# Mutations in a minibinder against a HEPN domain-containing protein

The target is a HEPN domain-containing protein from Methanosarcina.

Target sequence: MNGVPFSNKGPETNFDKQWAFEIAYFTQHIGTDLRNLGDLLDERDYVESRFLVSEMKQRAEYEKTVQPDFRTSHGLVKARKLFNSFLDECVNFAELLRITTIQEETGCEEVLDKPEQIRNSIERLNLLKEMLTDELCFHGWYY

Starting binder sequence: DEDILDELKEALSIMIKSNDADEIDEAFENLRKLFKEHKDNLEFFFKFVVSFLLGGDDPEFNERQKRIAKRVKDFFIWLQRRARR

Co-folded model of the target and the binder:
Amino acid sequence: MNGVPFSNKGPETNFDKQWAFEIAYFTQHIGTDLRNLGDLLDERDYVESRFLVSEMKQRAEYEKTVQPDFRTSHGLVKARKLFNSFLDECVNFAELLRITTIQEETGCEEVLDKPEQIRNSIERLNLLKEMLTDELCFHGWYY
Amino acid sequence: DEDILDELKEALSIMIKSNDADEIDEAFENLRKLFKEHKDNLEFFFKFVVSFLLGGDDPEFNERQKRIAKRVKDFFIWLQRRARR
């Protein structure tokens, strides 16, 4: 059930609507990237995996530079904070994965502690995505 | 400018062909820097990137490199759309 929460308010401005579209696009793209990455790692394709995490990092870094200031509606402050946290976690995940794939490819013994860190990072990404989606739907910004 | 196009070609080649994560990251950062420094020429650079990735200048790609080139194309399509804001 992906219905809109009970809310009488939608996006207040065209700018707010465009922002909501862009963060929805970004979070969906990251979800697709995570699935593709899982497939690549199952195939032990560390070359394409490292490219994918580098691209993911670069998308997240760019989004951080183009986030609007506080001129968006006051109801978006929590959503903006959640999205900034999501972007920070994308960069953290990409760096964890980049390091781990190098260690697995070279046989480095320190890999054992990284799978838990990677799993925890994925859980945080999913939680932040869910919280962000709930916040947008509560304010009538569901896409 | 030929020097700028040579920098763009080099970065795109590294992104597609390199097996080294640090080289790939650096190439991405160099491309972002070029696009930021040359905002007034973004349409020209985008057309060049698309042409290069579709094999207009015809670098030989294996199957992994073809998949990566498509991801690079999709990245720049996204970047151009996002930069219009």
């Amino acid at each position: 059930m992906n219905g809109v929460p009970f809310s009488n308010k939608g996006p207040e401005t065209n700018f707010d609507k465009q922002w909501a579209f862009e963060i929805a696009y970004f979070t969906q793209h990251i979800g697709t990237d995570l699935r593709n990455l899982g497939d690549l790692l199952d195939e032990r394709d560390y070359v394409e995996s490292r490219f994918l995490v580098s691209e993911m990092k670069q998308r997240a870094e760019y989004e951080k530079t183009v986030q609007p200031d506080f001129r968006t509606s006051h109801g978006l402050v929590k959503a903006r904070k959640l999205f900034n946290s999501f972007l920070d976690e994308c960069v953290n995940f990409a760096e964890l994965l980049r390091i781990t794939t190098i260690q697995e490819e070279t046989g480095c013994e320190e890999v054992l502690d990284k799978p838990e860190q990677i799993r925890n990072s994925i859980e945080r990404l999913n939680l932040l995505k869910e919280m962000l989606t709930d916040e947008l739907c509560f304010h009538g910004w569901y896409y | 400018d030929e020097d700028i196009l040579d920098e763009l070609k080099e970065a795109l080649s590294i992104m597609i062909k390199s097996n080294d994560a640090d080289e790939i990251d650096e190439a991405f950062e160099n491309l972002r820097k070029l696009f930021k420094e040359h905002k007034d020429n973004l349409e020209f650079f985008f057309k060049f990137v698309v042409s290069f990735l579709l094999g207009g200048d015809d670098p030989e790609f294996n199957e992994r490199q073809k998949r990566i080139a498509k991801r690079v194309k999709d990245f720049f399509i996204w970047l151009q759309r996002r930069a219009r804001r």

All structures and binding outcomes described here were computed rather than measured.

## Step 1: Arg67→Leu and Asp74→Arg

Predicted binding was far weaker with these mutations than with the starting binder, the initial working design. No reliable pose emerged. In the binder's fourth helix, Arg67 had formed salt bridges with target Asp45 and Glu48, which leucine cannot make. Asp74 had only grazed target Arg59, and an arginine there might repel it. Either change could have been responsible.

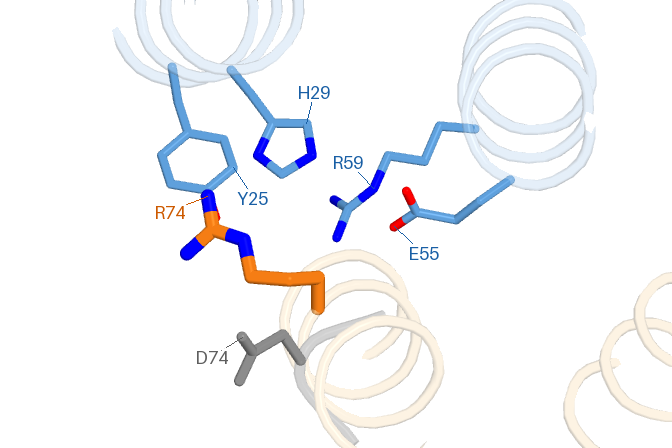
Asp74→Arg overlaid on the earlier pose near target Tyr25, His29, Glu55 and Arg59, with the old side chain gray, the new one orange and target residues blue. Dashes in these pictures mark polar contacts in a single prediction; the text follows the consensus of the predictions, so the two can differ.

## Step 2: Ala21→Ser and Phe75→Leu

This pair was predicted to be severely damaging. Binder Ala21, in the second helix, had rested against target Arg50 and Arg98, and Phe75, in the fourth, against Gln58 and Arg59. Serine adds polarity and leucine offers less surface, but without a dependable model of the complex, neither could be singled out.

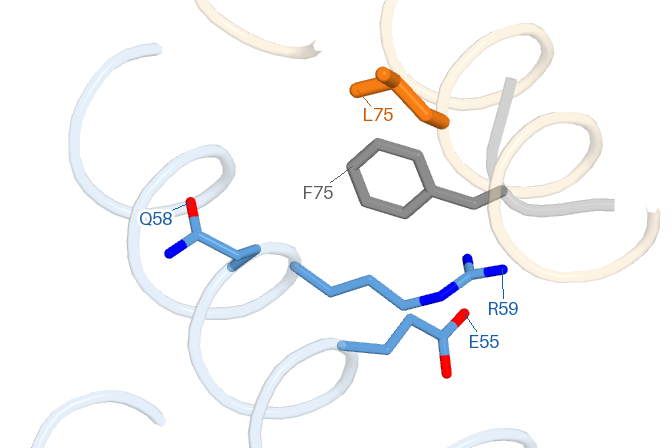
Phe75→Leu overlaid on the earlier pose beside target Glu55, Gln58 and Arg59.

## Step 3: Phe28→Met and Arg82→Glu

These mutations were expected to reduce affinity sharply, and the binder could not be placed with confidence. Its Phe28, in the second helix, had covered target Phe51, Ser54, Glu55 and Gln58. Its Arg82, late in the fourth, had paired with target Glu22 and Glu63 and lain against Tyr62 and Val66. Reversing that charge probably introduced repulsion, although losing the aromatic ring may also have mattered.

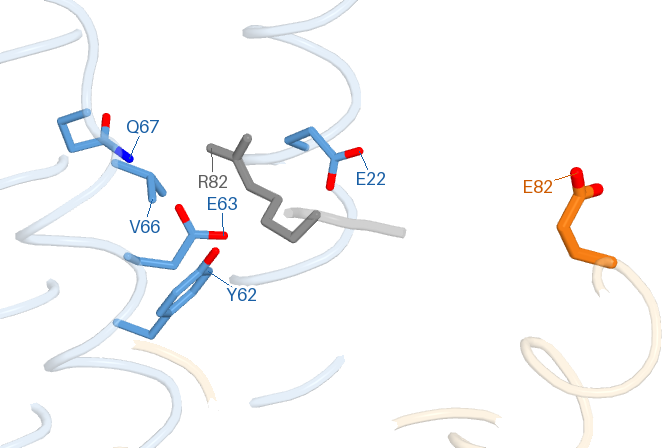
Arg82→Glu overlaid on the earlier pose among target Glu22, Tyr62, Glu63, Val66 and Gln67.

## Step 4: Asp22→Glu and Asp74→Asn

Predicted binding was essentially unchanged, and the starting binder remained the working design. The longer glutamate at binder position 22 kept the charge but lost the salt bridge to target Arg98, suggesting that this bridge was dispensable. Asn74, like the aspartate before it, only brushed target Arg59.

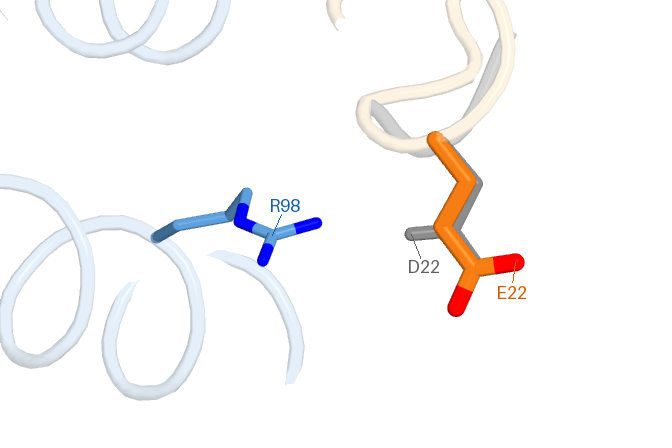
Asp22→Glu beside target Arg98.

## Step 5: Ile68→Met and Ala83→Lys

Together these were expected to hurt considerably. In the binder's fourth helix, Met68 touched target Glu48 and Phe51 as isoleucine had, and position 83 stayed at the fringe of target Tyr62. The losses lay elsewhere: binder Asn19 gave up its backbone hydrogen bond to target Arg50, Ala21 its contact with Arg98, and Arg67 its bridge to Asp45. The local contacts did not explain so large a drop.

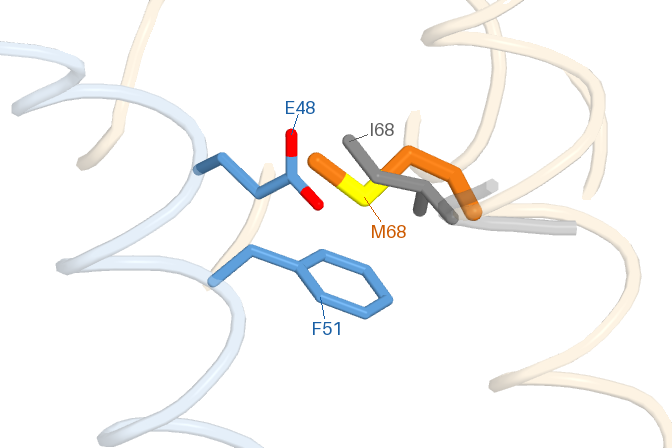
Ile68→Met beside target Glu48 and Phe51.

## Step 6: Phe28→Trp and Arg32→Val

This combination was predicted to be tolerated, with no clear gain, and was not kept. Binder Trp28 preserved the phenylalanine's contacts and added a hydrogen bond to target Ser54, so a larger ring evidently fitted. One turn along, Val32 lost the arginine's hydrogen bond to target Gln58. Binder Arg71 also switched from target Glu48 to Asp33 and Glu55.

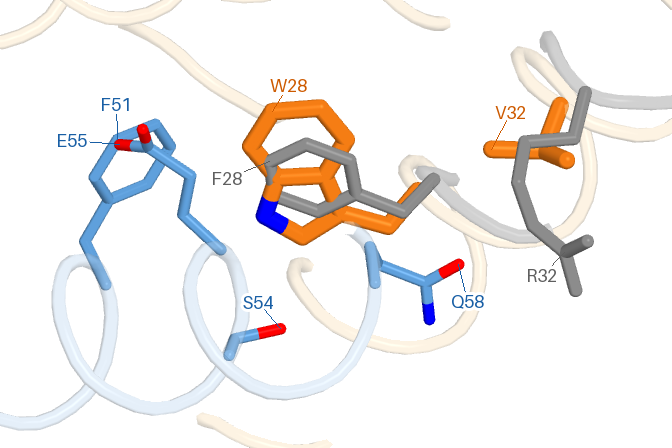
Phe28→Trp and Arg32→Val with target Phe51, Ser54, Glu55 and Gln58.

## Step 7: Arg82→Gly and Arg85→Tyr

Predicted binding was reduced. Glycine removed the binder's salt bridges to target Glu22 and Glu63, and may have loosened the helix. At the binder's C-terminus, Tyr85 lay against target Gln18, Glu22 and Pro68, and hydrogen-bonded to the backbone of Gln18 in place of the arginine's bond to that residue. Binder Arg32 also reached target Tyr62, and Trp78 reached Phe26, but these gains apparently did not offset the lost charges.

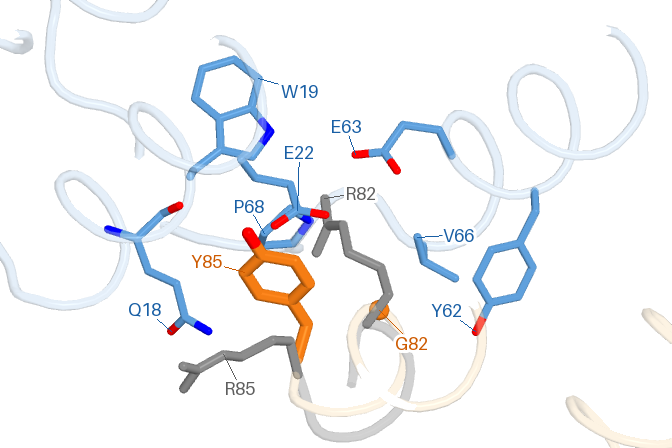
Arg82→Gly and Arg85→Tyr near target Gln18, Glu22, Tyr62, Glu63, Val66 and Pro68.

## Step 8: Arg81→Lys and Arg82→Tyr

The pair was predicted to be highly damaging, leaving no trustworthy pose. Both binder arginines had bridged to target Glu22, and Arg82 to Glu63 as well. Lysine keeps the charge with a shorter reach, whereas tyrosine discards it. With steps 3 and 7, this suggested a need for positive charge at 82, although that residue was never changed alone.

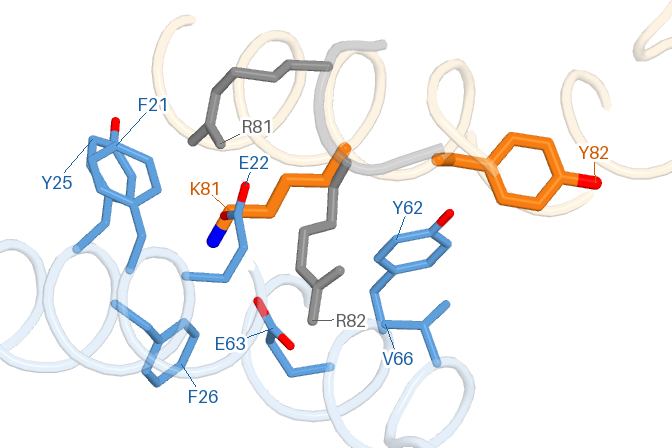
Arg81→Lys and Arg82→Tyr overlaid on the earlier pose near target Glu22, Tyr25, Tyr62 and Glu63.

## Step 9: Arg64→Ile and Arg81→Met

Much weaker binding was predicted for this variant, whose placement was uncertain. Binder Arg64 had bridged to target Asp45 and leaned on Val47 and Glu48, while Arg81 had paired with Glu22. Hydrophobic replacements plausibly removed an electrostatic anchor from each end of the fourth helix.

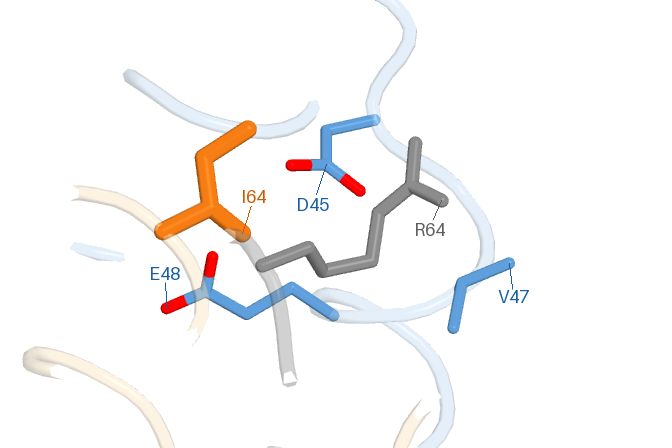
Arg64→Ile near target Asp45, Val47 and Glu48.

## Step 10: Asp22→Ser and Phe28→Tyr

These mutations were expected to reduce affinity. Binder Ser22 lost the bridge to target Arg98, though that loss had been tolerated in step 4. Tyr28 kept target Phe51, Glu55 and Gln58 but lost Ser54, perhaps because its hydroxyl shifted the ring. Binder Arg71 moved as in step 6, and Arg67 lost its bridge to target Asp45 and its packing against Glu48.

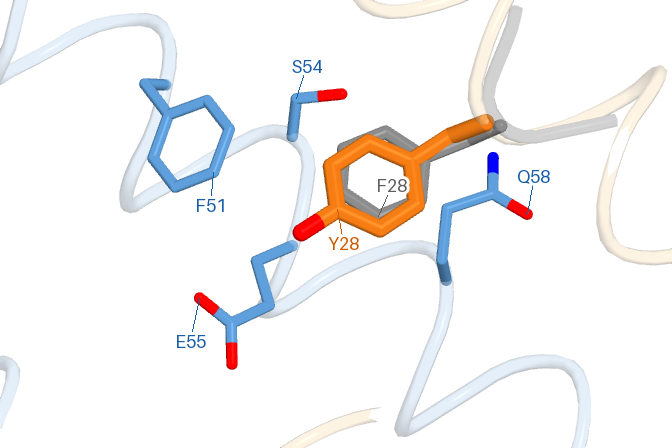
Phe28→Tyr with target Phe51, Ser54, Glu55 and Gln58.

## Step 11: Ile68→Tyr and Trp78→Asn

Predicted binding was greatly reduced, and no convincing complex was obtained. Binder Trp78, in the fourth helix, had nestled among target Tyr25, Arg59, Tyr62 and Glu63, a surface that a small polar asparagine could hardly cover. Tyrosine at binder position 68 may also have crowded target Glu48 and Phe51.

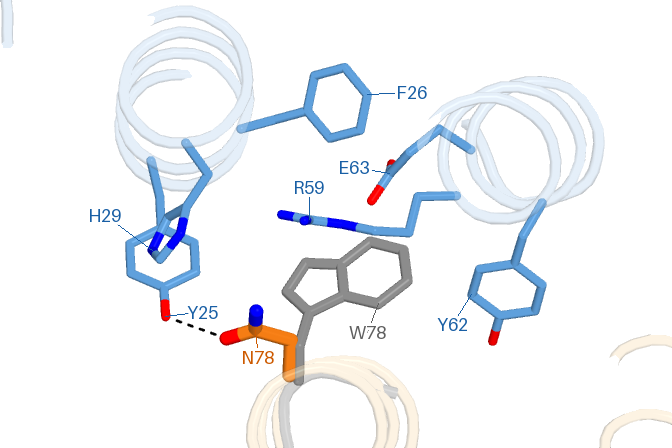
Trp78→Asn among target Tyr25, Phe26, His29, Arg59, Tyr62 and Glu63.

## Step 12: Arg32→Val and Arg85→Gln

This pair was expected to enhance affinity and became the working design. Binder Gln85 hydrogen-bonded to and rested against target Glu22, where the arginine had engaged Gln18. Val32 again gave up the hydrogen bond to target Gln58. Meanwhile binder Lys36 settled against target Tyr62, and Arg71 gained a bridge to Asp33. Trimming Arg32 may have let the second helix sit closer, but the two mutations' contributions were not separated.

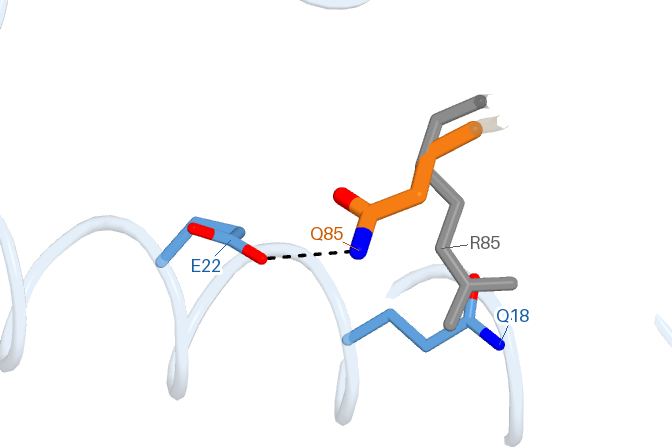
Arg85→Gln beside target Gln18 and Glu22.

## Step 13: Phe28→Gln and Gln85→Lys

Against the new working design, these were expected to hurt badly. Binder Gln28 still met target Ser54 and Gln58 but lost Phe51 and Glu55, and Lys85 let go of Glu22, merely skimming Gln18. Binder Phe75 picked up target Glu55, apparently too little to replace the aromatic packing and the terminal hydrogen bond.

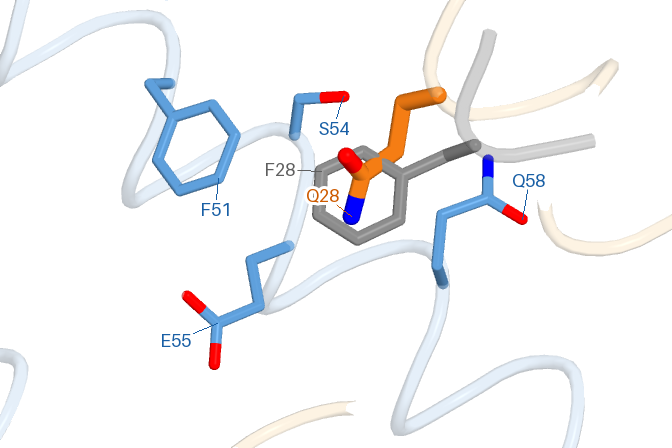
Phe28→Gln with target Phe51, Ser54, Glu55 and Gln58.

## Step 14: Phe28→Thr and Glu29→Leu

Predicted binding was weaker, so Phe28 and Glu29 stayed. Binder Thr28 hydrogen-bonded to target Ser54 and touched Gln58, but also lost Phe51 and Glu55. Leu29 pressed against Gln58, which glutamate had hardly reached. That contact, and new ones from binder Ile68 to target Glu48, Phe75 to Glu55 and Gln85 to Gln18, may have cushioned the loss of the ring.

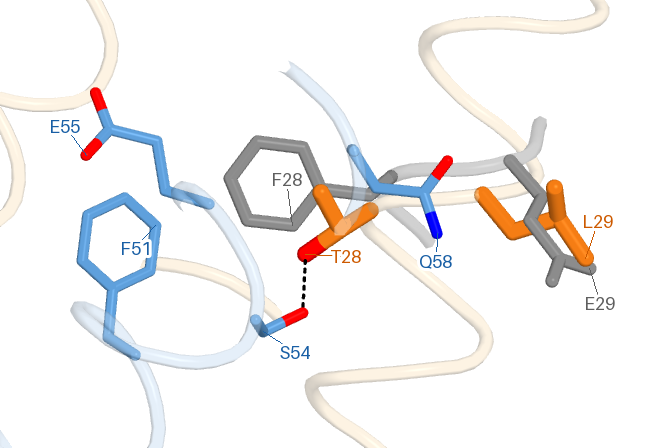
Phe28→Thr and Glu29→Leu with target Phe51, Ser54, Glu55 and Gln58.

## Step 15: Arg67→Leu and Phe75→Leu

These mutations were predicted to be very damaging, and the pose was unresolved. In the working design, binder Arg67 had bridged to target Glu48, and Phe75 had lain against Gln58 and Arg59. As in step 1, leaving Glu48 without this positive partner was a plausible cause, though the smaller side chain at 75 could have contributed.

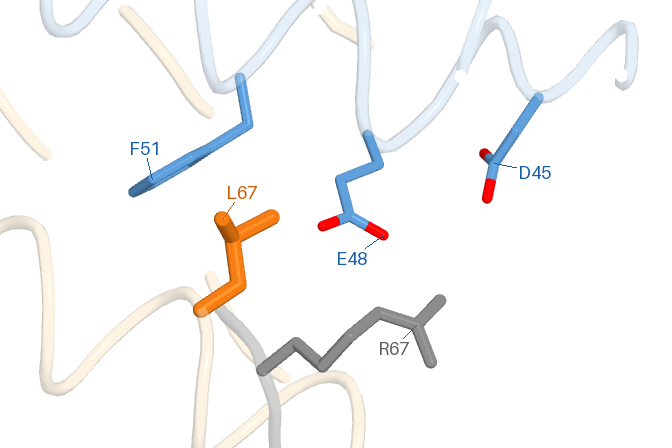
Arg67→Leu overlaid on the earlier pose near target Asp45, Glu48 and Phe51.

## Step 16: Ile68→Arg and Phe75→Leu

Predicted binding was improved, and both mutations entered the working design. Binder Arg68 kept the contact with target Phe51 and added a salt bridge to Glu48, which Arg64 now also bridged. Arginine likely suited this spot because its long stem can lie against a ring while its tip reaches an acid.

Binder Leu75 retained target Arg59 but not Gln58, and Phe35 gained Tyr62. The gain came despite lost contacts from binder Met15 to target Phe51, Asn19 to Arg50 and Ala21 to Arg98. Leu75 was thus acceptable here, suggesting that its partner mutations mattered in steps 2 and 15.

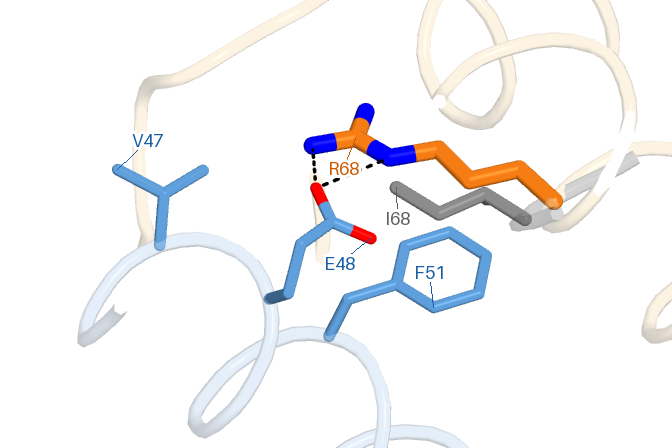
Ile68→Arg beside target Val47, Glu48 and Phe51.

## The final design

The best design carried Arg32→Val, Ile68→Arg, Phe75→Leu and Arg85→Gln. Its predicted binding was far stronger than the starting binder's, and its interface was modelled with confidence.

Final sequence: DEDILDELKEALSIMIKSNDADEIDEAFENLVKLFKEHKDNLEFFFKFVVSFLLGGDDPEFNERQKRRAKRVKDLFIWLQRRARQ

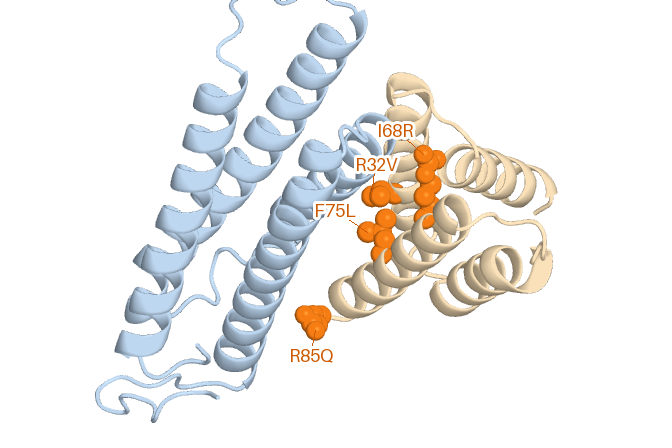
The final complex, with the target pale blue, the binder pale orange and side chains that differ from the start as orange spheres.

## What this target wants

The predictions favored a fourth helix that presented arginines to the target's acids: binder 64 and 68 toward the Asp45 and Glu48 patch, 71 toward Asp33 and Glu55, and 81 and 82 toward the Glu22 and Glu63 patch. Every variant replacing Arg64, Arg67, Arg81 or Arg82 had weaker predicted binding, although Arg67 was no longer among the final contacts.

They also favored large aromatic side chains: phenylalanine, or possibly tryptophan, at binder 28 against target Phe51, and tryptophan at 78 among target Tyr25, Phe26, Arg59 and Tyr62. Binder Ile24 and Leu79 supplied further hydrophobic contact, and Asp25 paired with target Ser54 and Lys57, though none of these three was varied. Valine at binder 32, leucine at 75 and a glutamine at 85 reaching target Glu22 suited the best model.

The predictions argued against small or polar residues at binder 28 and 78, methionine or tyrosine at 28 and 68, and removing or reversing the charges that face the acidic patches. Because all mutations came in pairs, each single-position preference remains an inference.